# A nanobody against a cyanobacterial anti-sigma factor antagonist

The target is an anti-sigma factor antagonist from Cyanobacteriota, possibly one domain of a longer protein.

Target sequence: MNPEVRVMQPSGRLDVTNVNQFRREVADIAAFSPKFLLIDLKDITFMDSSGLGALVAALKTVRSSGGDLALCSPTDQVQMLFDLTSMGTIFKVYANVKEFTARTGVNVKI

The binder is a nanobody of 114 residues.

Starting design: QVQLQESGGGLVQAGGSLRLSCAASGSSGSIIWSGWYRQAPGKQREFVAISSDGRSLFAGSVKGRFTISRDNAKNTVYLQMNSLEPEDTAVYYCNVLIREDQYWGQGTQVTVSA

Co-folded model of the target and the binder:
Amino acid sequence: MNPEVRVMQPSGRLDVTNVNQFRREVADIAAFSPKFLLIDLKDITFMDSSGLGALVAALKTVRSSGGDLALCSPTDQVQMLFDLTSMGTIFKVYANVKEFTARTGVNVKI
Amino acid sequence: QVQLQESGGGLVQAGGSLRLSCAASGSSGSIIWSGWYRQAPGKQREFVAISSDGRSLFAGSVKGRFTISRDNAKNTVYLQMNSLEPEDTAVYYCNVLIREDQYWGQGTQVTVSA
């Protein structure tokens, strides 16, 4: 199987109203056993603890398929939530896709 | 096995106060963050508050009226609700992250009468 990175770019809100759709999309991607799932958060304008829980579940799903999860480009609101909840101890968070590729050496197809 | 027990709901008149409790049992892990949500009849569950390590963020509709606190000895999180309005009527749910697992309570009813 191709060990490439797969990218999700959710938009709008990641909250209690839509986390199930997000989880399903993660599961579909994890079926390809990617080396990384990169979730690009640049278009997420609001996140709550349901959204954080969905990210934790996504981490578990990707790891169970043999890969790892990375996040990038958190907006100010999302970054504040990450800082509040110490999510940097759980997730690898990068400033943007370029930082991710530089730090991991993994190709990203946009 | 972690279990969450919510309590403190009930009937209160507008302008009154209630304190909700969410007690976590069955785990030696620390609560990393805790949150509160509510669901009014016929509406979707909505965010109320999140807290971690003494810092908090609230939904705009409750900011200034609600506060969060924690009793670490009892592994319990509290939501203090002041200046309640009929629009605050809902089932309130607590949500916590312990280690890498998220848990939800079963909910407690809050009813605010005019």
């Amino acid at each position: 199987m191709n060990p490439e990175v797969r990218v999700m770019q959710p938009s709008g809100r990641l909250d209690v109203t839509n986390v199930n759709q997000f989880r399903r999309e993660v599961a579909d991607i994890a079926a390809f056993s990617p080396k990384f799932l990169l979730i690009d958060l640049k278009d997420i304008t609001f996140m709550d603890s349901s959204g954080l829980g969905a990210l934790v579940a996504a981490l578990k799903t990707v790891r169970s398929s043999g890969g790892d999860l990375a996040l990038c480009s958190p907006t100010d609101q999302v970054q504040m939530l990450f800082d509040l909840t110490s999510m940097g101890t759980i997730f690898k968070v990068y400033a943007n896709v370029k930082e991710f590729t530089a730090r991991t050496g993994v190709n990203v197809k946009i | 096995q972690v279990q969450l027990q919510e309590s403190g709901g009930g009937l209160v008149q507008a302008g009154g106060s209630l304190r909700l409790s969410c007690a976590a049992s069955g785990s030696s892990g620390s609560i990393i963050w805790s949150g509160w949500y509510r669901q009014a009849p016929g509406k979707q569950r909505e965010f109320v508050a999140i807290s971690s390590d003494g810092r908090s963020l609230f939904a705009g509709s409750v900011k200034g009226r609600f506060t969060i606190s924690r009793d670490n000895a009892k592994n319990t999180v509290y939501l203090q609700m002041n200046s309640l309005e009929p629009e605050d009527t809902a089932v309130y749910y607590c949500n916590v992250l312990i280690r890498e697992d998220q848990y939800w309570g079963q909910g407690t009813q809050v009813t605010v009468s005019a």

The site is mostly helical, taking in target residues from Ser49 to Arg63 and from Met80 to Met87, along with Arg23 and the loop residues Val16, Thr17 and Asp48. Numbering runs sequentially along each chain, with no antibody scheme.

All structures and outcomes here are plausible predictions from a model, unverified by measurement. Each step makes one mutation in the current lead, the best design so far, and is compared with it.

## Around the target's Leu84 and Ser49

Does changing the binder's Arg55 to Ile sacrifice binding strength?

Prediction: Yes, strength is sacrificed. Arg55, in CDR2, rests against the target's Leu84, and with Ile the model cannot place the nanobody reliably. A short, branched side chain may lack the reach that arginine's long stem provides. The starting design remains the current lead.

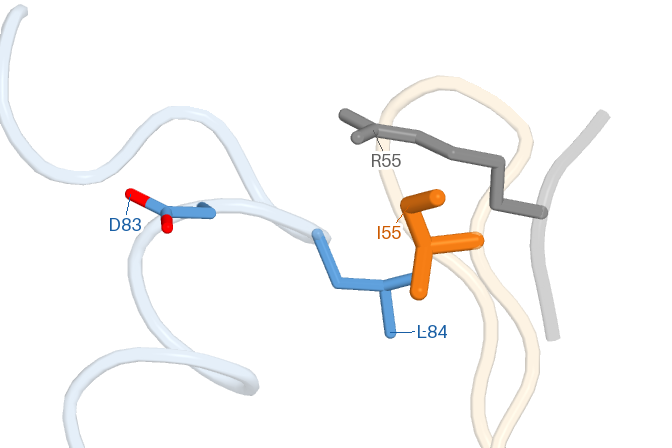
Arg55 to Ile, laid onto the earlier design's pose near the target's Asp83 and Leu84, with the old side chain gray, the new one orange and target residues blue. In every panel, a dashed line is a polar contact in that particular model; the description keeps to bonds found in a majority of the models.

What is the effect of the binder's Asn95 to Ser?

Prediction: Negative. Asn95, in CDR3, hydrogen-bonds to the target's Ser49, whereas the mutant has no dependable pose. Serine can form hydrogen bonds too, but is perhaps too short to engage the target from here. Asn95 stays.

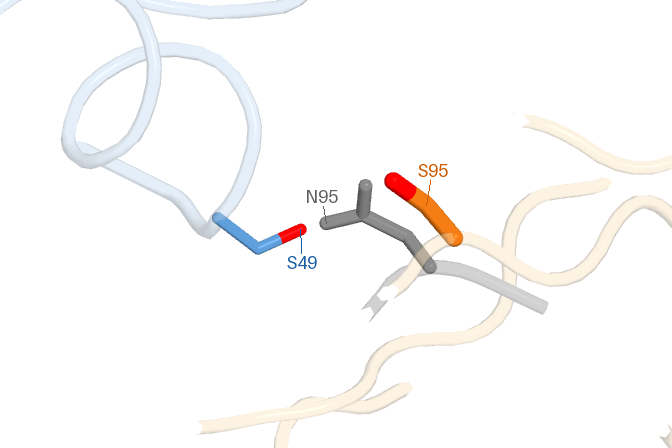
Asn95 to Ser, with the target's Ser49.

Is the binder's Gly35 to Ser harmful or helpful?

Prediction: Helpful, apparently. Gly35, in CDR1, only grazes the target's Ser49, while serine forms a hydrogen bond with it. A small hydroxyl group seems to use the space that glycine leaves empty. This design becomes the current lead.

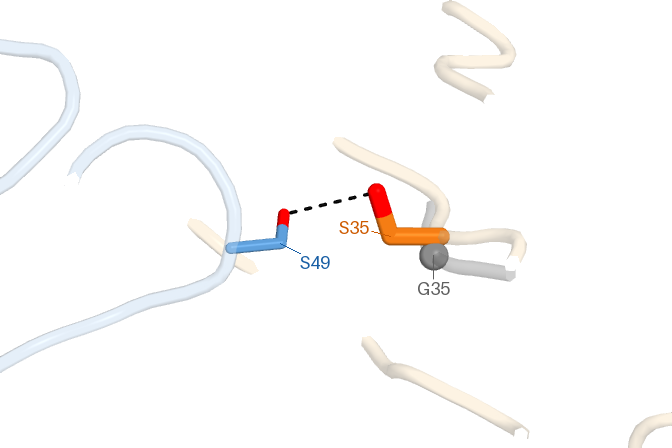
Gly35 to Ser, with the target's Ser49.

Does the binder's Trp33 to Gln cost binding strength?

Prediction: Yes, a great deal. This CDR1 tryptophan lies against the target's Ser49, Leu52 and Thr85, and with glutamine the docking becomes uncertain. A narrow, polar side chain probably cannot replace a broad ring that spans both helical stretches. Trp33 is kept.

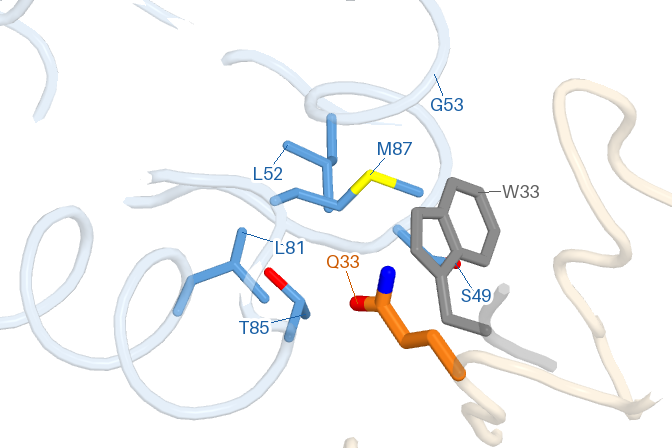
Trp33 to Gln, among the target's Ser49, Leu52, Gly53, Leu81, Thr85 and Met87.

How does the binder's Ser52 to Pro affect binding?

Prediction: Negative, strongly so. Ser52, in CDR2, sits close against the target's Leu84 and Thr85, and the proline version finds no convincing placement. Proline restricts the backbone and cannot donate a hydrogen bond, so it may distort the loop. The mutation is dropped.

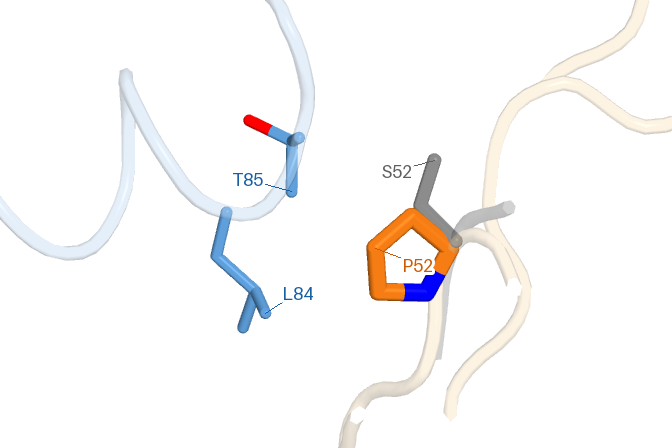
Ser52 to Pro, beside the target's Leu84 and Thr85.

## Charges near the target's Lys60

Does the binder's Asp101 to Tyr harm or help?

Prediction: It appears to harm. The salt bridge from this CDR3 aspartate to the target's Lys60 becomes a hydrogen bond from tyrosine. A neutral hydroxyl is probably a poorer partner for lysine, and a new contact between the binder's Ile50 and the target's Leu84 does not compensate. Asp101 stays.

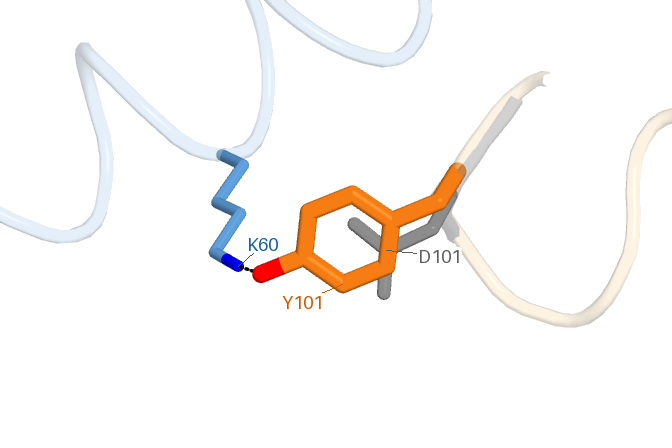
Asp101 to Tyr, with the target's Lys60.

Does the binder's Glu100 to Arg sacrifice binding strength?

Prediction: No, strength is roughly preserved. Glu100, in CDR3, leans on the target's Val56. Arginine keeps that contact and reaches Lys60, but brings its positive charge near the target's Arg63. The binder's Ile50 also picks up Leu84. Added packing and repulsion may cancel, and the current lead is unchanged.

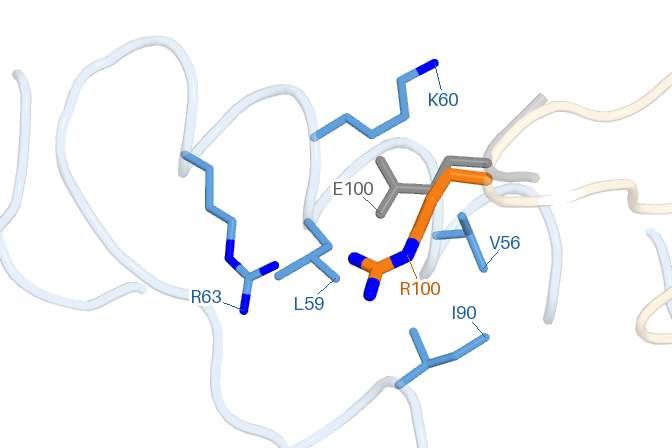
Glu100 to Arg, near the target's Val56, Leu59, Lys60, Arg63 and Ile90.

## Aliphatic side chains against the helices

What is the effect of the binder's Ile50 to Asn?

Prediction: Negative, by a wide margin. Ile50, in CDR2, nestles against the target's Ser49, Leu81 and Thr85, and with asparagine the model settles on no clear binding mode. The two are similar in size, so the likely problem is a polar amide in a largely nonpolar spot. Ile50 is retained.

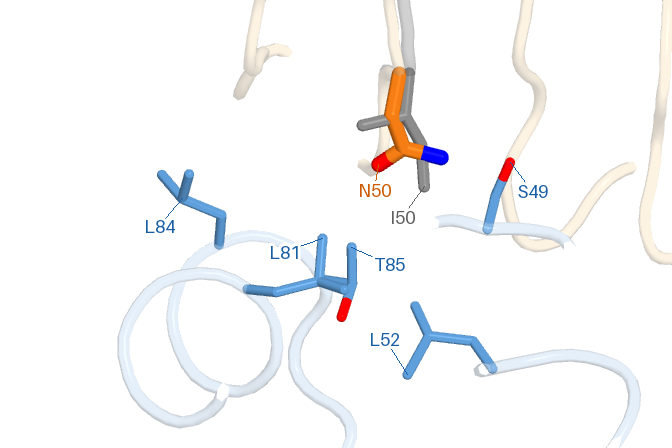
Ile50 to Asn, among the target's Ser49, Leu52, Leu81, Leu84 and Thr85.

Is the binder's Leu97 to Ile harmful or helpful?

Prediction: Harmful, apparently. Leu97, in CDR3, presses on the target's Val56, while isoleucine merely brushes Gly53. Elsewhere, the binder's Ile50 gains the target's Leu84 and its Gln44 loses Thr17. Branching nearer the backbone seems to draw the side chain away from Val56. Leucine stays.

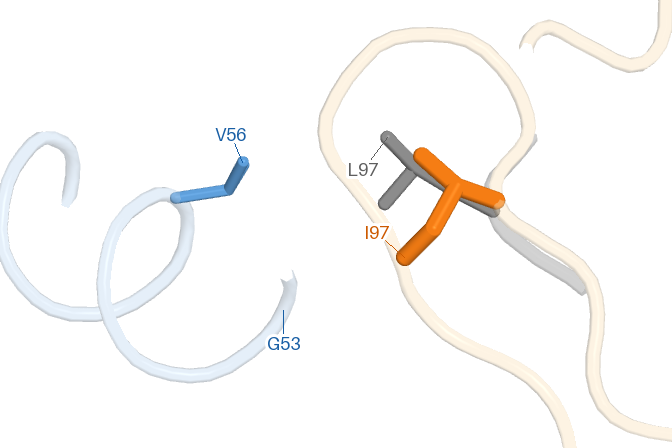
Leu97 to Ile, with the target's Gly53 and Val56.

Does the same swap in CDR2, Leu57 to Ile, give up binding strength?

Prediction: No, strength is about the same. Both side chains contact the target's Met80 and Leu84, although the binder's Gln44 again lets go of Thr17. This patch seems less particular about branching than the one at Val56. The current lead keeps Leu57.

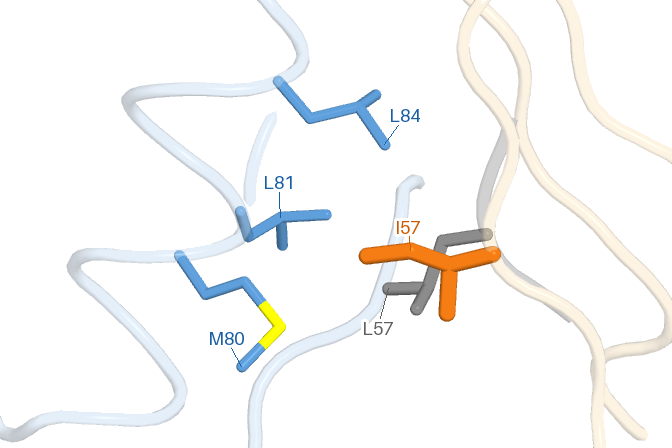
Leu57 to Ile, near the target's Met80, Leu81 and Leu84.

## Between the target's Arg23 and Ser50

What does the binder's Gln102 to Glu do for binding?

Prediction: Positive. Gln102, in CDR3, makes only glancing contact with the target's Arg23, Ser49, Ser50 and Gly53. Glutamate has nearly the same shape, but its charge allows a salt bridge with Arg23. That apparently outweighs a lost hydrogen bond from the binder's Tyr37 to the target's Ser50. This design becomes the current lead.

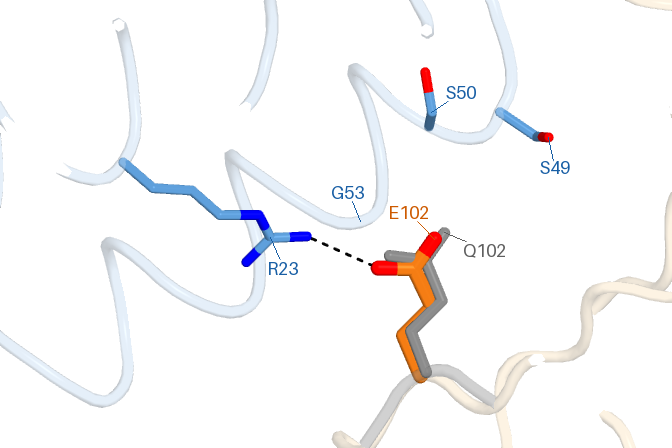
Gln102 to Glu, with the target's Arg23, Ser49, Ser50 and Gly53.

Is the binder's Asn95 to Tyr harmful or helpful?

Prediction: Very helpful, apparently. The hydrogen bond to the target's Ser49 gives way to a tyrosine lying against both Ser49 and Ser50, and the binder's Trp33 now also meets the target's Gly53. Such small residues probably leave room for a flat ring. Together with the serine result, this suggests that filling the space matters more than that hydrogen bond. Tyr95 is carried into the current lead.

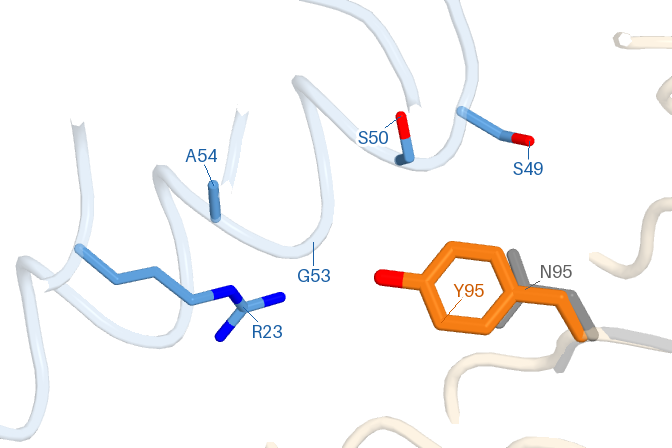
Asn95 to Tyr, near the target's Arg23, Ser49, Ser50, Gly53 and Ala54.

## The rim of the interface

Does the binder's Ile32 to Ser sacrifice binding strength?

Prediction: No, strength is essentially preserved. Ile32, in CDR1, skims the target's Thr85, and serine touches Met87 just as lightly. The binder's Leu57 loses its contact with the target's Met80, at little apparent cost. Position 32 seems peripheral, and Ile32 stays.

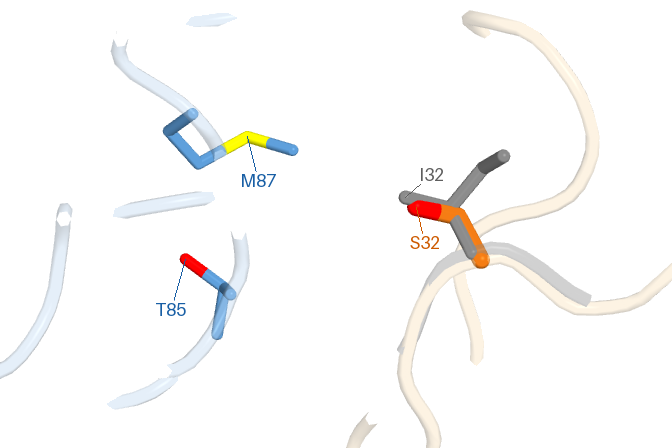
Ile32 to Ser, near the target's Thr85 and Met87.

What is the effect of the binder's Arg99 to Gln?

Prediction: Neutral. Neither side chain at this CDR3 position keeps a lasting contact with the target, which probably explains why removing the charge matters so little. The current lead is unchanged.

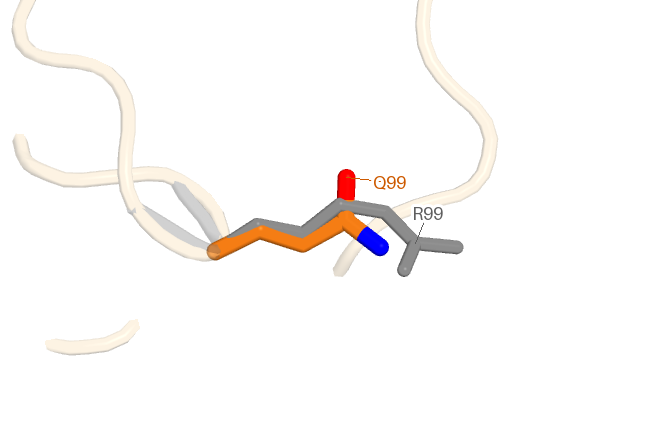
Arg99 to Gln, with no target residue close enough to be drawn.

## Beside the target's Ser49 and Gly53

Does the binder's Tyr95 to Arg harm or help?

Prediction: It appears to do great harm. Tyrosine covers the target's Ser49 and Ser50, whereas arginine leaves the complex without a trustworthy pose. Size alone seems insufficient: a flexible chain may fit less well than a ring, and its positive charge would lie near the target's Arg23. Tyr95 is kept.

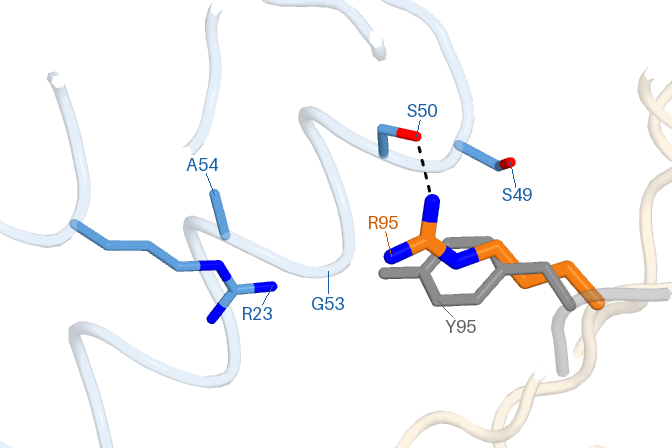
Tyr95 to Arg, near the target's Arg23, Ser49, Ser50, Gly53 and Ala54.

Does the binder's Glu102 to Trp sacrifice binding strength?

Prediction: Yes, severely. Glu102 pairs with the target's Arg23 and rests on Gly53, and with tryptophan the model cannot dock the nanobody with confidence. The mutation removes the charge and probably crowds the helix as well. Glu102 stays.

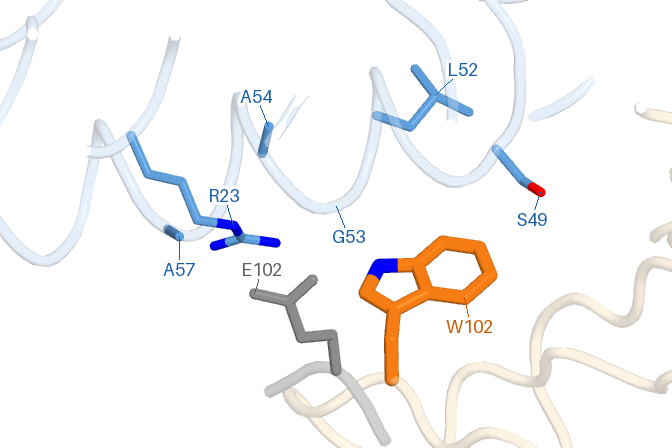
Glu102 to Trp, among the target's Arg23, Ser49, Leu52, Gly53, Ala54 and Ala57.

## What this target wants from a binder

The best design carries Gly35 to Ser, Gln102 to Glu and Asn95 to Tyr. It is predicted to bind far better than the starting design, and its interface is modelled with confidence.

Final design: QVQLQESGGGLVQAGGSLRLSCAASGSSGSIIWSSWYRQAPGKQREFVAISSDGRSLFAGSVKGRFTISRDNAKNTVYLQMNSLEPEDTAVYYCYVLIREDEYWGQGTQVTVSA

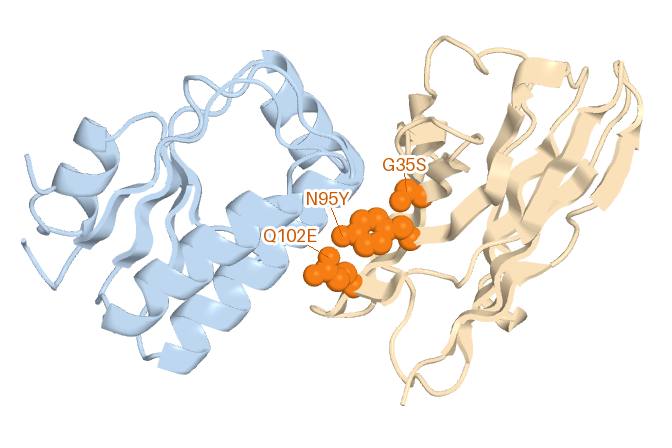
The whole final complex, with the target pale blue, the binder pale orange and the side chains that differ from the start as orange spheres.

The predictions favor a close fit around the target's Ser49. The binder supplies this with aromatic rings at Trp33 and Tyr95, a nonpolar Ile50, and hydrogen bonds from Ser35 and Tyr37. Framework residues, Tyr37 among them, also cover the target's Val16, Thr17 and Asp48, though no step tests them.

They also favor acidic partners for two of the target's positive charges, Glu102 for Arg23 and Asp101 for Lys60. The binder's Leu97 suits the target's Val56, while the binder's Ser52 and long Arg55 suit Leu84. Positions 32, 57, 99 and 100 tolerate the one replacement tried at each.

The predictions argue against polar amides at binder positions 33 and 50, proline at 52, isoleucine at 55 or 97, serine or arginine at 95, and aromatic rings in place of the acids at 101 and 102.